The target is a DUF952 domain-containing protein from Streptacidiphilus, possibly a single domain of the full protein. Its binding site brings together helices, strands and loops, and the binder is a 121-residue nanobody. All structures and outcomes here come from computation, not from measurement.

Target sequence: MLFHLTPLDAWLEHPDRPYTTPSLALEGFIHCSADEDQALEVANARFRAARGPLMVLLVDEGVLDPPVRWEEAKDGGTYPHVYGPVNRAAVVGMLEVRRDAEGRWASLAVWS

Starting nanobody: QVQLVETGGGSVQAGDSLTLSCAASERLSYFDEIGWYRQVPGKEREPVAALDTGDGETNYADSVEGRFTISRDNAKNTMYLRMSSLKPEDTAVYYCAAEYISEDLDSPEYWGQGTQVTVSS

Co-folded model of the target and the binder:
């Protein structure tokens, strides 16, 4: 199971097409995380000022069309990268990232 | 591959206005910051104007504040620099630029080829 952070608006854009990101266009792949803790670290490092709902897409690697490569980042961690657009059938769930009282991204919750 | 292409440079007289355009091959919202730099021959490239694509906040060099305005048209993937009250010291090659901060904390920058602006007294 891969974890992918996205603003809700980005997920809802062009819902009849495979899901794409700025990173796919600019770097050639979509960034994912291996687990909830890694996803929350990225949310606080990169999405701290995001407006509107921030989501985690739960991506089933077994349904995913593009290849996944596990690559080392500058922080020394190893992260899954999806080398192509995500077929939407591979997204098997969505969670909302919730802020704590101090505005930090702190937990994942069932989206309602 | 990201491409940025400047247009609108030229020769004008002191006090004139001129608007530069920069067309991007990708949506401007994909970048974290977009902006304009300029370079006088023999000097380092210096920032002129910047726009944060998330909140729309703008920043200007002291030498151009009040005279220059950065703006964008997201539908056209184009950013602009409106230059008013031009002075001979504004003569330079102007470059548009875009910065992207990767989730891996890499910060690639993308640059146009530049357009010459010449302001005669």
């Amino acid at each position: 199971m891969l974890f992918h952070l996205t603003p809700l608006d980005a997920w809802l854009e062009h819902p009849d097409r495979p899901y794409t990101t700025p990173s796919l266009a600019l770097e050639g792949f979509i960034h994912c995380s291996a687990d909830e803790d890694q996803a929350l670290e990225v949310a606080n490092a990169r999405f701290r000022a995001a407006r509107g709902p921030l989501m985690v897409l739960l991506v089933d690697e077994g349904v995913l069309d593009p290849p996944v490569r596990w690559e080392e980042a500058k922080d020394g961690g190893t992260y899954p990268h999806v080398y192509g657009p995500v077929n939407r059938a591979a997204v098997v769930g969505m969670l909302e990232v919730r802020r704590d009282a101090e505005g930090r991204w702190a937990s994942l919750a069932v989206w309602s | 591959q990201v491409q940025l292409v400047e247009t609108g440079g030229g020769s004008v007289q002191a006090g004139d206005s001129l608007t530069l355009s920069c067309a991007a091959s990708e949506r401007l919202s994909y970048f974290d910051e977009i902006g304009w730099y300029r370079q006088v021959p023999g000097k380092e490239r210096e920032p002129v104007a910047a726009l944060d694509t998330g909140d729309g906040e703008t920043n200007y060099a002291d030498s151009v504040e009040g005279r220059f305005t950065i703006s964008r048209d997201n539908a056209k993937n184009t950013m602009y620099l409106r230059m008013s009250s031009l002075k001979p010291e504004d003569t330079a090659v102007y470059y548009c630029a875009a910065e992207y901060i990767s989730e891996d904390l890499d910060s690639p920058e993308y640059w146009g080829q530049g357009t010459q602006v010449t302001v005669s007294s």

The site includes the target's helical Pro22 to Glu27 and Glu41 to Arg46, along with His31, Ala73, Lys74, Tyr79 and His81. The nanobody meets it through CDR1 (positions 26 and 30 to 32) and CDR3 (position 100 onward). Numbering runs sequentially along each chain and follows no antibody scheme. Every substitution is in the binder, and each mutant is built from and compared with the running best, initially the starting nanobody.

What does p.Asp104Glu do in CDR3? Predicted binding is improved, and this mutant becomes the running best. Asp104 hydrogen-bonds to target His31 and touches Ala73, but lies near the like charge of target Glu27. Glu104 keeps the His31 and Ala73 contacts, loses that close approach, and adds a hydrogen bond to target His81, packing against Tyr79 and a backbone hydrogen bond with Lys74. Elsewhere, binder Leu105 meets target Phe29, while binder Glu26 leaves target Leu26. The gain plausibly comes from seating a carboxylate between the histidines, though the extra length need not be the only way to achieve that.

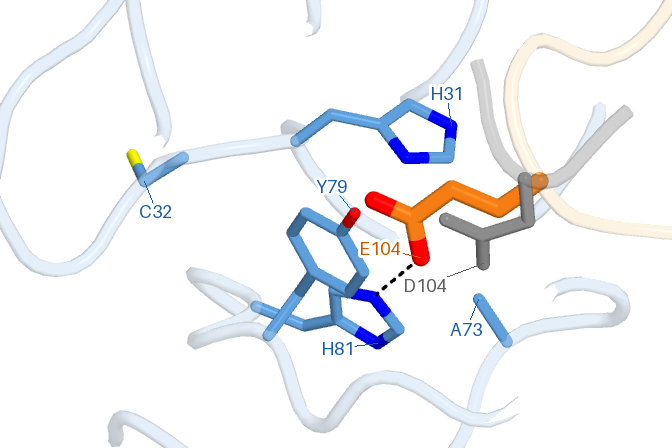
Close-up of p.Asp104Glu with target His31, Ala73, Tyr79 and His81, showing the old side chain in gray, the new one in orange and target residues in blue. Here and below, any dashes link polar atoms that lie close in one sampled model; the text goes by what most predictions agree on, which may be fewer bonds.

How does p.Tyr100Arg, also in CDR3, fare? It ranks far worse. Tyr100 lies against target Ser23, Leu26 and Glu27 and hydrogen-bonds to Glu27, whereas the arginine mutant cannot be placed reliably on the target. Arginine could in principle pair with Glu27, so the result suggests that the shape and packing of the tyrosine ring matter more than an opposite charge.

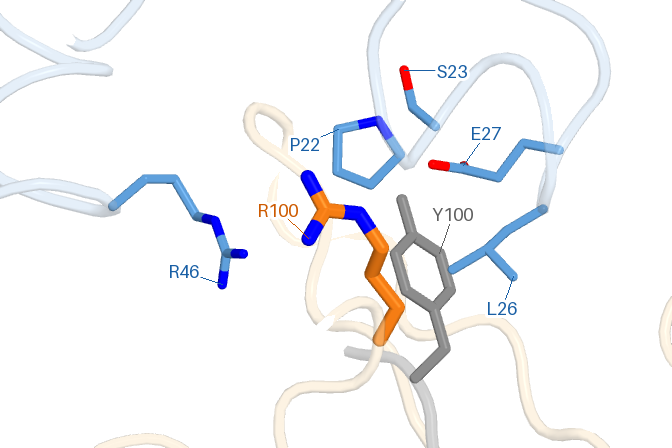
Close-up of p.Tyr100Arg with target Pro22, Ser23, Leu26 and Glu27.

What follows from p.Ser102Thr + p.Glu104Leu? The modelled interface deteriorates sharply, leaving no dependable binding arrangement. Binder Ser102 hydrogen-bonds to target Glu27 and, through the backbone, to Arg46. Threonine keeps a hydroxyl but adds a branch, while leucine cannot make the hydrogen bonds of Glu104 to the target histidines. Either change could be responsible.

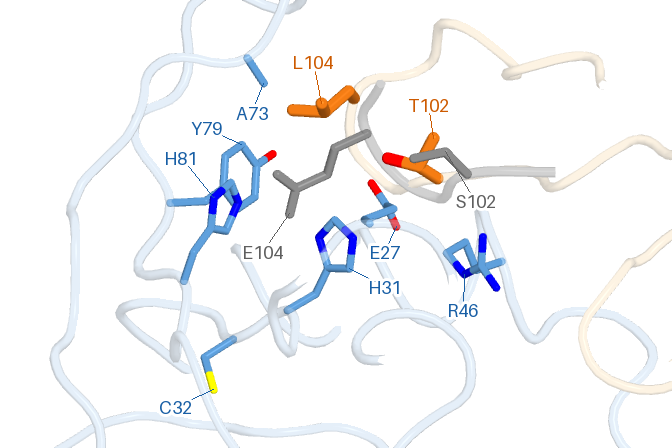
Close-up of p.Ser102Thr + p.Glu104Leu with target Glu27, His31, Arg46 and His81.

Where does p.Phe31Leu + p.Tyr100Lys + p.Glu104Lys rank? It falls far below the running best, and its position on the target is uncertain. The mutant removes the rings that binder Phe31 and Tyr100 rest against target Leu26, and reverses the charge beside target His31 and His81. Each is a plausible liability, but their effects cannot be separated.

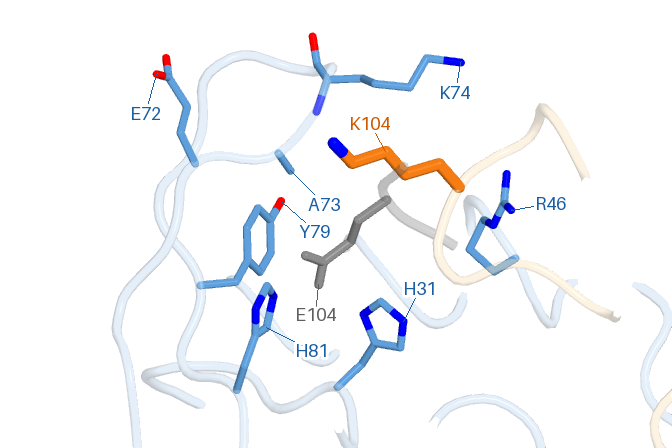
Close-up of p.Glu104Lys, laid onto the earlier design's pose, with target His31, Lys74, Tyr79 and His81.

What is the effect of p.Ser102Lys? Predicted binding is greatly reduced, and no convincing complex emerges. The small serine links target Glu27 and Arg46 through hydrogen bonds. Lysine might complement the glutamate, but its long, positive side chain probably fits poorly so close to the arginine.

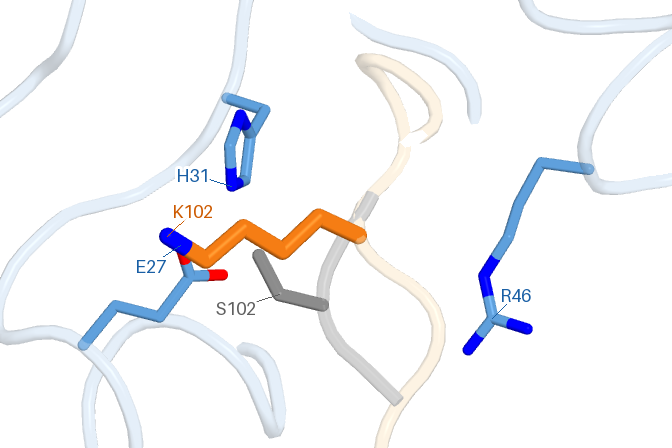
Close-up of p.Ser102Lys with target Glu27, His31 and Arg46.

How does the CDR1 substitution p.Phe31Gly compare? This mutant ranks much worse and has no well-defined placement. Binder Phe31 presses against target Leu26, and glycine offers no side chain to cover that hydrophobic surface. Glycine also frees the backbone, so a looser CDR1 may add to the cost.

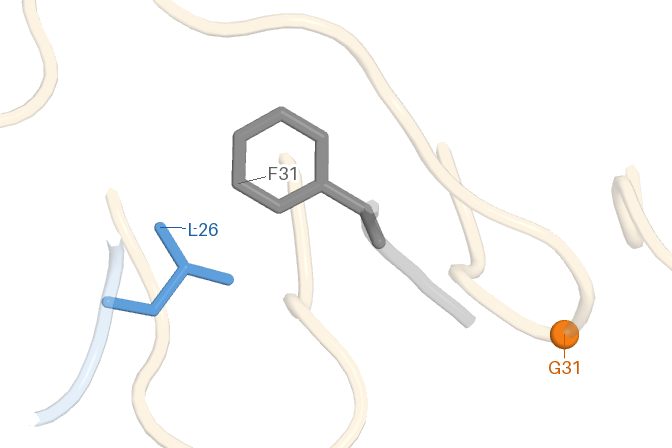
Close-up of p.Phe31Gly, laid onto the earlier design's pose, with target Leu26.

What happens with p.Ile101Tyr + p.Ser102Asn in CDR3? The modelled interface improves, and both substitutions are carried forward. Ile101 only grazes target Arg46, whereas Tyr101 makes a backbone hydrogen bond to it. Asn102 gives up the serine's backbone bond to Arg46, but keeps the hydrogen bond to target Glu27 and now fits against both Glu27 and His31. Binder Val2, Glu26 and Tyr30 also gain contact with target Leu26. In exchange, binder Tyr100 loses its hydrogen bond to Glu27, Glu103 its contact with Arg46, and Glu104 its backbone bond with Lys74. A neutral amide seems to suit this polar spot, although neither substitution can be credited alone.

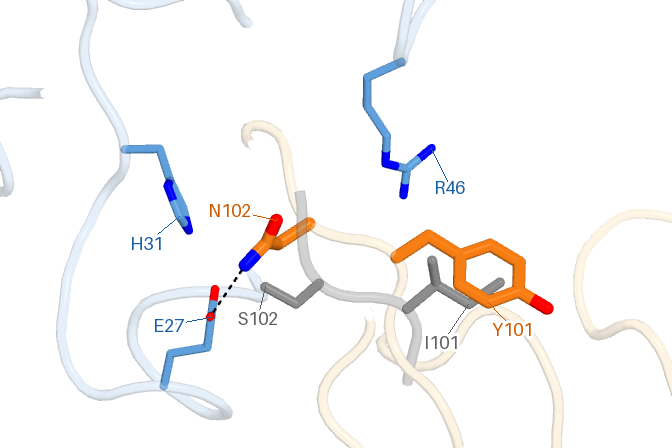
Close-up of p.Ile101Tyr + p.Ser102Asn with target Glu27, His31 and Arg46.

What does p.Phe31Ser + p.Pro108His do to the interface? Predicted binding is reduced. In CDR3, Pro108 only touches target Glu27, while His108 hydrogen-bonds to it, as binder Tyr100 does again. However, binder Ser31 makes no lasting contact where phenylalanine covered target Leu26, and binder Glu104 no longer lies snugly against target His81. Together with the glycine result, this suggests that the new hydrogen bonds do not repay the lost packing, though replacing proline may have its own cost.

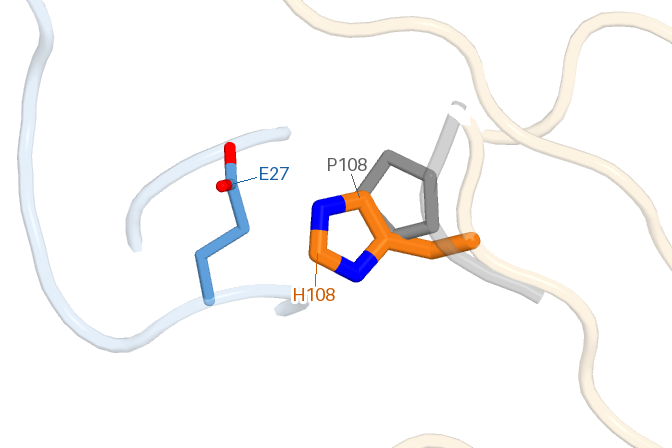
Close-up of p.Pro108His with target Glu27.

How does p.Tyr100Ser + p.Tyr101Asn rank? It is far worse, with no trustworthy model of the complex. Serine is too small to span target Ser23, Leu26 and Glu27 as binder Tyr100 does. Asparagine could in principle keep the backbone bond from position 101 to target Arg46, which makes position 100 the likelier culprit, but the pair does not prove it.

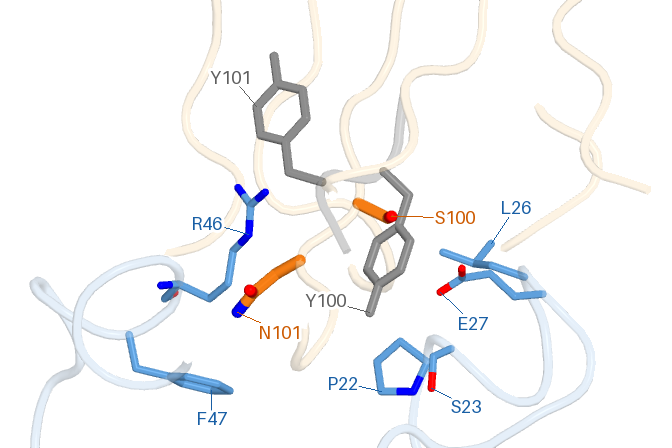
Close-up of p.Tyr100Ser + p.Tyr101Asn with target Ser23, Leu26, Glu27 and Arg46.

What comes of p.Leu105Gly in CDR3? Predicted binding is essentially unchanged, so the running best keeps its leucine. Leu105 merely brushes target Ala45, and Gly105 makes no persistent contact, while binder Glu103 regains contact with target Arg46. In this design the leucine apparently contributes little.

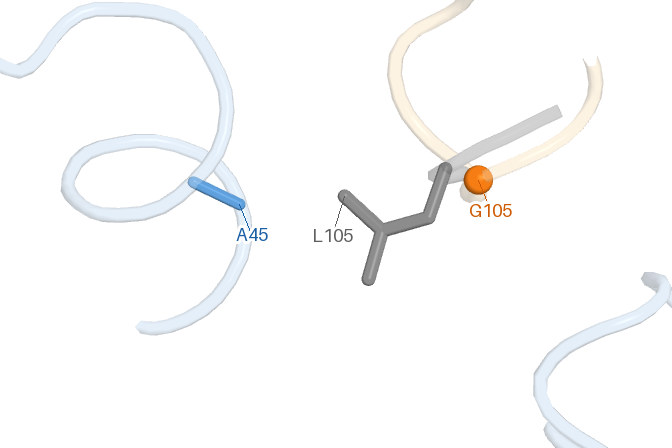
Close-up of p.Leu105Gly with target Ala45.

How does p.Asp32Lys + p.Tyr100Trp affect the design? The mutant ranks far worse, and the model cannot settle on how it binds. Binder Asp32 forms a salt bridge with target Arg46, and lysine would put like charges together. Tryptophan keeps position 100 aromatic, but may be too bulky against target Ser23, Leu26 and Glu27. Neither explanation is tested separately.

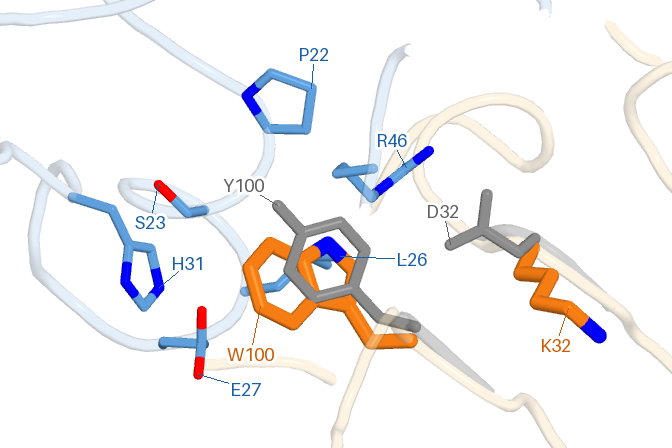
Close-up of p.Asp32Lys + p.Tyr100Trp, laid onto the earlier design's pose, with target Ser23, Leu26, Glu27 and Arg46.

What about p.Tyr101Asp + p.Glu104Leu? Predicted binding drops steeply, and the complex is no longer reliably defined. An aspartate near target Arg46 looks complementary, but binder Tyr101 bonds to that residue through the backbone, which needs no charge. Leucine again strips position 104 of its hydrogen bonds to target His31 and His81. Its presence in another failed mutant casts suspicion on it without isolating it.

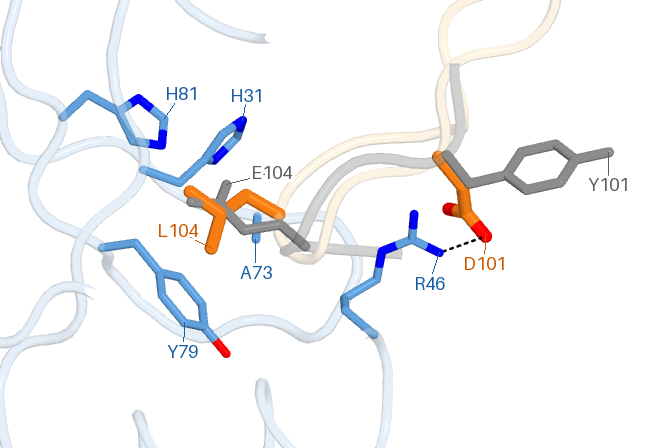
Close-up of p.Tyr101Asp + p.Glu104Leu with target His31, Arg46, Tyr79 and His81.

Where does the CDR3 pair p.Glu103Gln + p.Tyr110Phe stand? It ranks better and becomes the running best. Gln103 keeps the glutamate's contacts with target His31 and Val42 and adds a hydrogen bond to the backbone of target Leu5, plausibly because an amide can donate as well as accept. Phe110 still rests on target Leu26 but loses the tyrosine's hydrogen bond to its backbone. Binder Tyr100 now reaches target Pro22, and Leu105 settles against target Ala45 and Arg46. The binder also loses the Asp32 salt bridge and the Tyr101 backbone bond to Arg46, plus the packing of Asn102 against Glu27. Those contacts appear dispensable here, and the gain belongs to the pair.

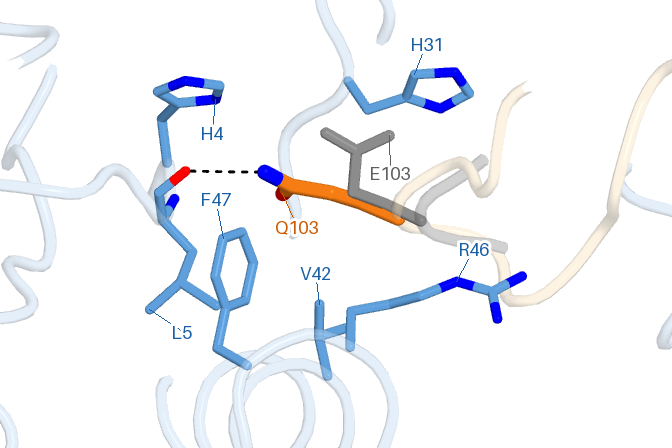
Close-up of p.Glu103Gln with target Leu5, His31, Val42 and Phe47.

What is the result of p.Tyr30Lys + p.Tyr100Arg? The modelled interface deteriorates severely, with no credible placement remaining. Binder Tyr30 covers target Pro22, Ala25 and Leu26, and Tyr100 covers Pro22, Ser23, Leu26 and Glu27. Flexible, charged chains seem poor substitutes for rings on this largely nonpolar patch. Since p.Tyr100Arg was already damaging alone, little can be inferred about Lys30.

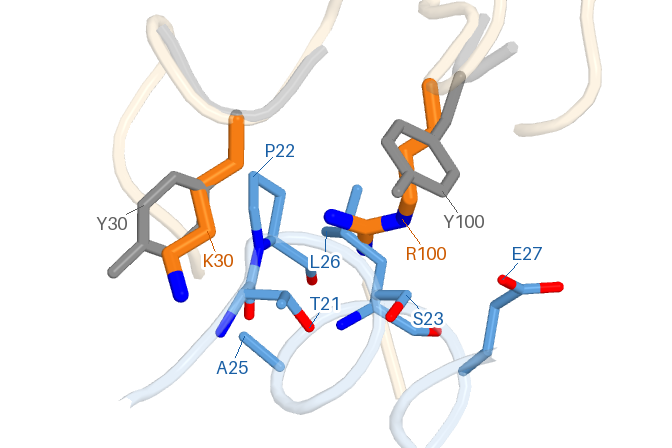
Close-up of p.Tyr30Lys + p.Tyr100Arg, laid onto the earlier design's pose, with target Pro22, Ala25, Leu26 and Glu27.

How does p.Tyr30Trp + p.Glu104Ile fare? Predicted binding is much reduced, and the binder's position is left in doubt. Tryptophan enlarges the ring that sits against target Pro22, Ala25 and Leu26. Isoleucine, like leucine, offers no side-chain hydrogen bonds to target His31 and His81. This fits a need for polarity at binder position 104, although crowding at 30 could also explain it.

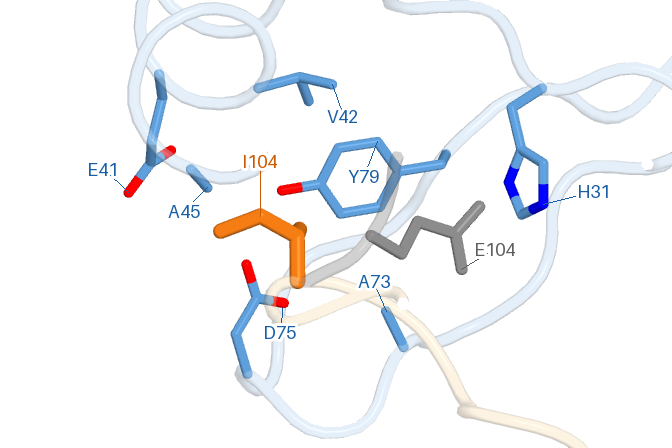
Close-up of p.Glu104Ile with target His31, Ala73, Asp75 and Tyr79.

What does p.Tyr30Val + p.Gln103Asp bring? It ranks far below the running best and yields no reliable complex. Valine would cover less of target Pro22, Ala25 and Leu26 than binder Tyr30 does. Aspartate is shorter than Gln103 and lacks its amide, so it may miss the target's Leu5 backbone while placing a charge beside Val42. The blame cannot be divided between them.

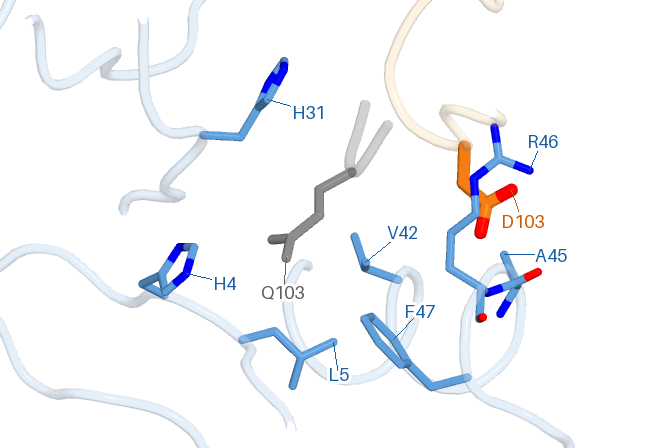
Close-up of p.Gln103Asp, laid onto the earlier design's pose, with target Leu5, His31, Val42 and Phe47.

How does p.Phe31Tyr + p.Tyr101Phe + p.Glu104Asp compare? Predicted binding is improved, and all three substitutions are kept. Binder Tyr31 preserves the ring contact with target Leu26. Phe101 lies against target Arg46 as the tyrosine did and restores the backbone hydrogen bond to it. Asp104, the original residue, now makes the same contacts as Glu104 with target His31, Ala73, Tyr79 and His81, so the longer acid is unnecessary in this setting. Binder Leu105 also extends to target Glu41 and Val42. These conservative changes may seat CDR3 slightly differently, but the contacts do not reveal which one matters most.

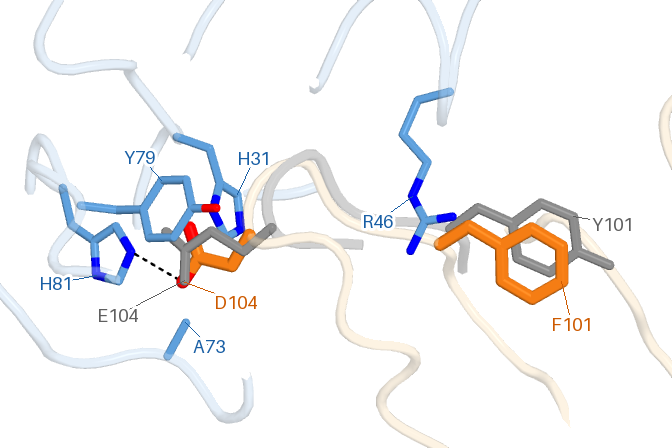
Close-up of p.Tyr101Phe + p.Glu104Asp with target His31, Arg46, Tyr79 and His81.

This last mutant is the overall best. It ranks far better than the starting nanobody, with a confidently predicted interface, and differs from it by p.Phe31Tyr + p.Ile101Phe + p.Ser102Asn + p.Glu103Gln + p.Tyr110Phe.

Final nanobody: QVQLVETGGGSVQAGDSLTLSCAASERLSYYDEIGWYRQVPGKEREPVAALDTGDGETNYADSVEGRFTISRDNAKNTMYLRMSSLKPEDTAVYYCAAEYFNQDLDSPEFWGQGTQVTVSS

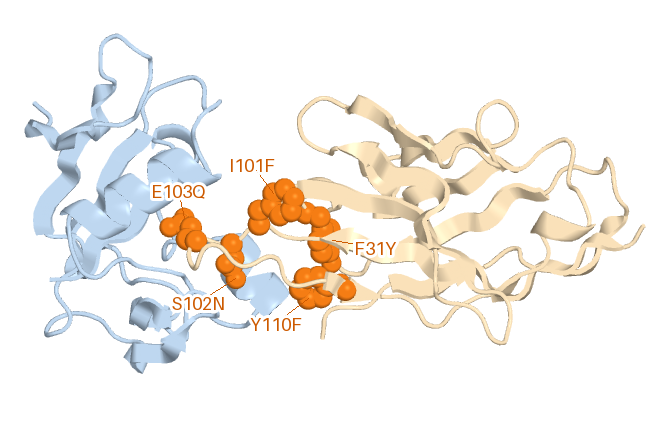
The whole final complex, with the target in pale blue, the binder in pale orange and the side chains that differ from the start as orange spheres.

The predictions favor a binder that surrounds target Leu26 and its helix with aromatic rings: tyrosine at 30 and 100, phenylalanine or tyrosine at 31, and a ring at 110. Single substitutions support this most directly at 31 and 100. In CDR3, they favor an aromatic residue at 101 beside target Arg46, a compact neutral hydrogen-bonding residue at 102 for target Glu27, glutamine at 103 for the target's Leu5 backbone, and either acid at 104 between target His31 and His81. Binder Asp106 forms a salt bridge with target Lys74 but was never varied, and Leu105 was dispensable when tested, before its contacts grew.

The predictions most clearly disfavor arginine at 100, lysine at 102 and glycine at 31, so a nearby Glu27 on the target is not reason enough to add positive charge. On the weaker evidence of combined substitutions, they also argue against replacing Tyr30, putting other residues at 100, using serine at 31 or aspartate at 103, and making position 104 hydrophobic or positive.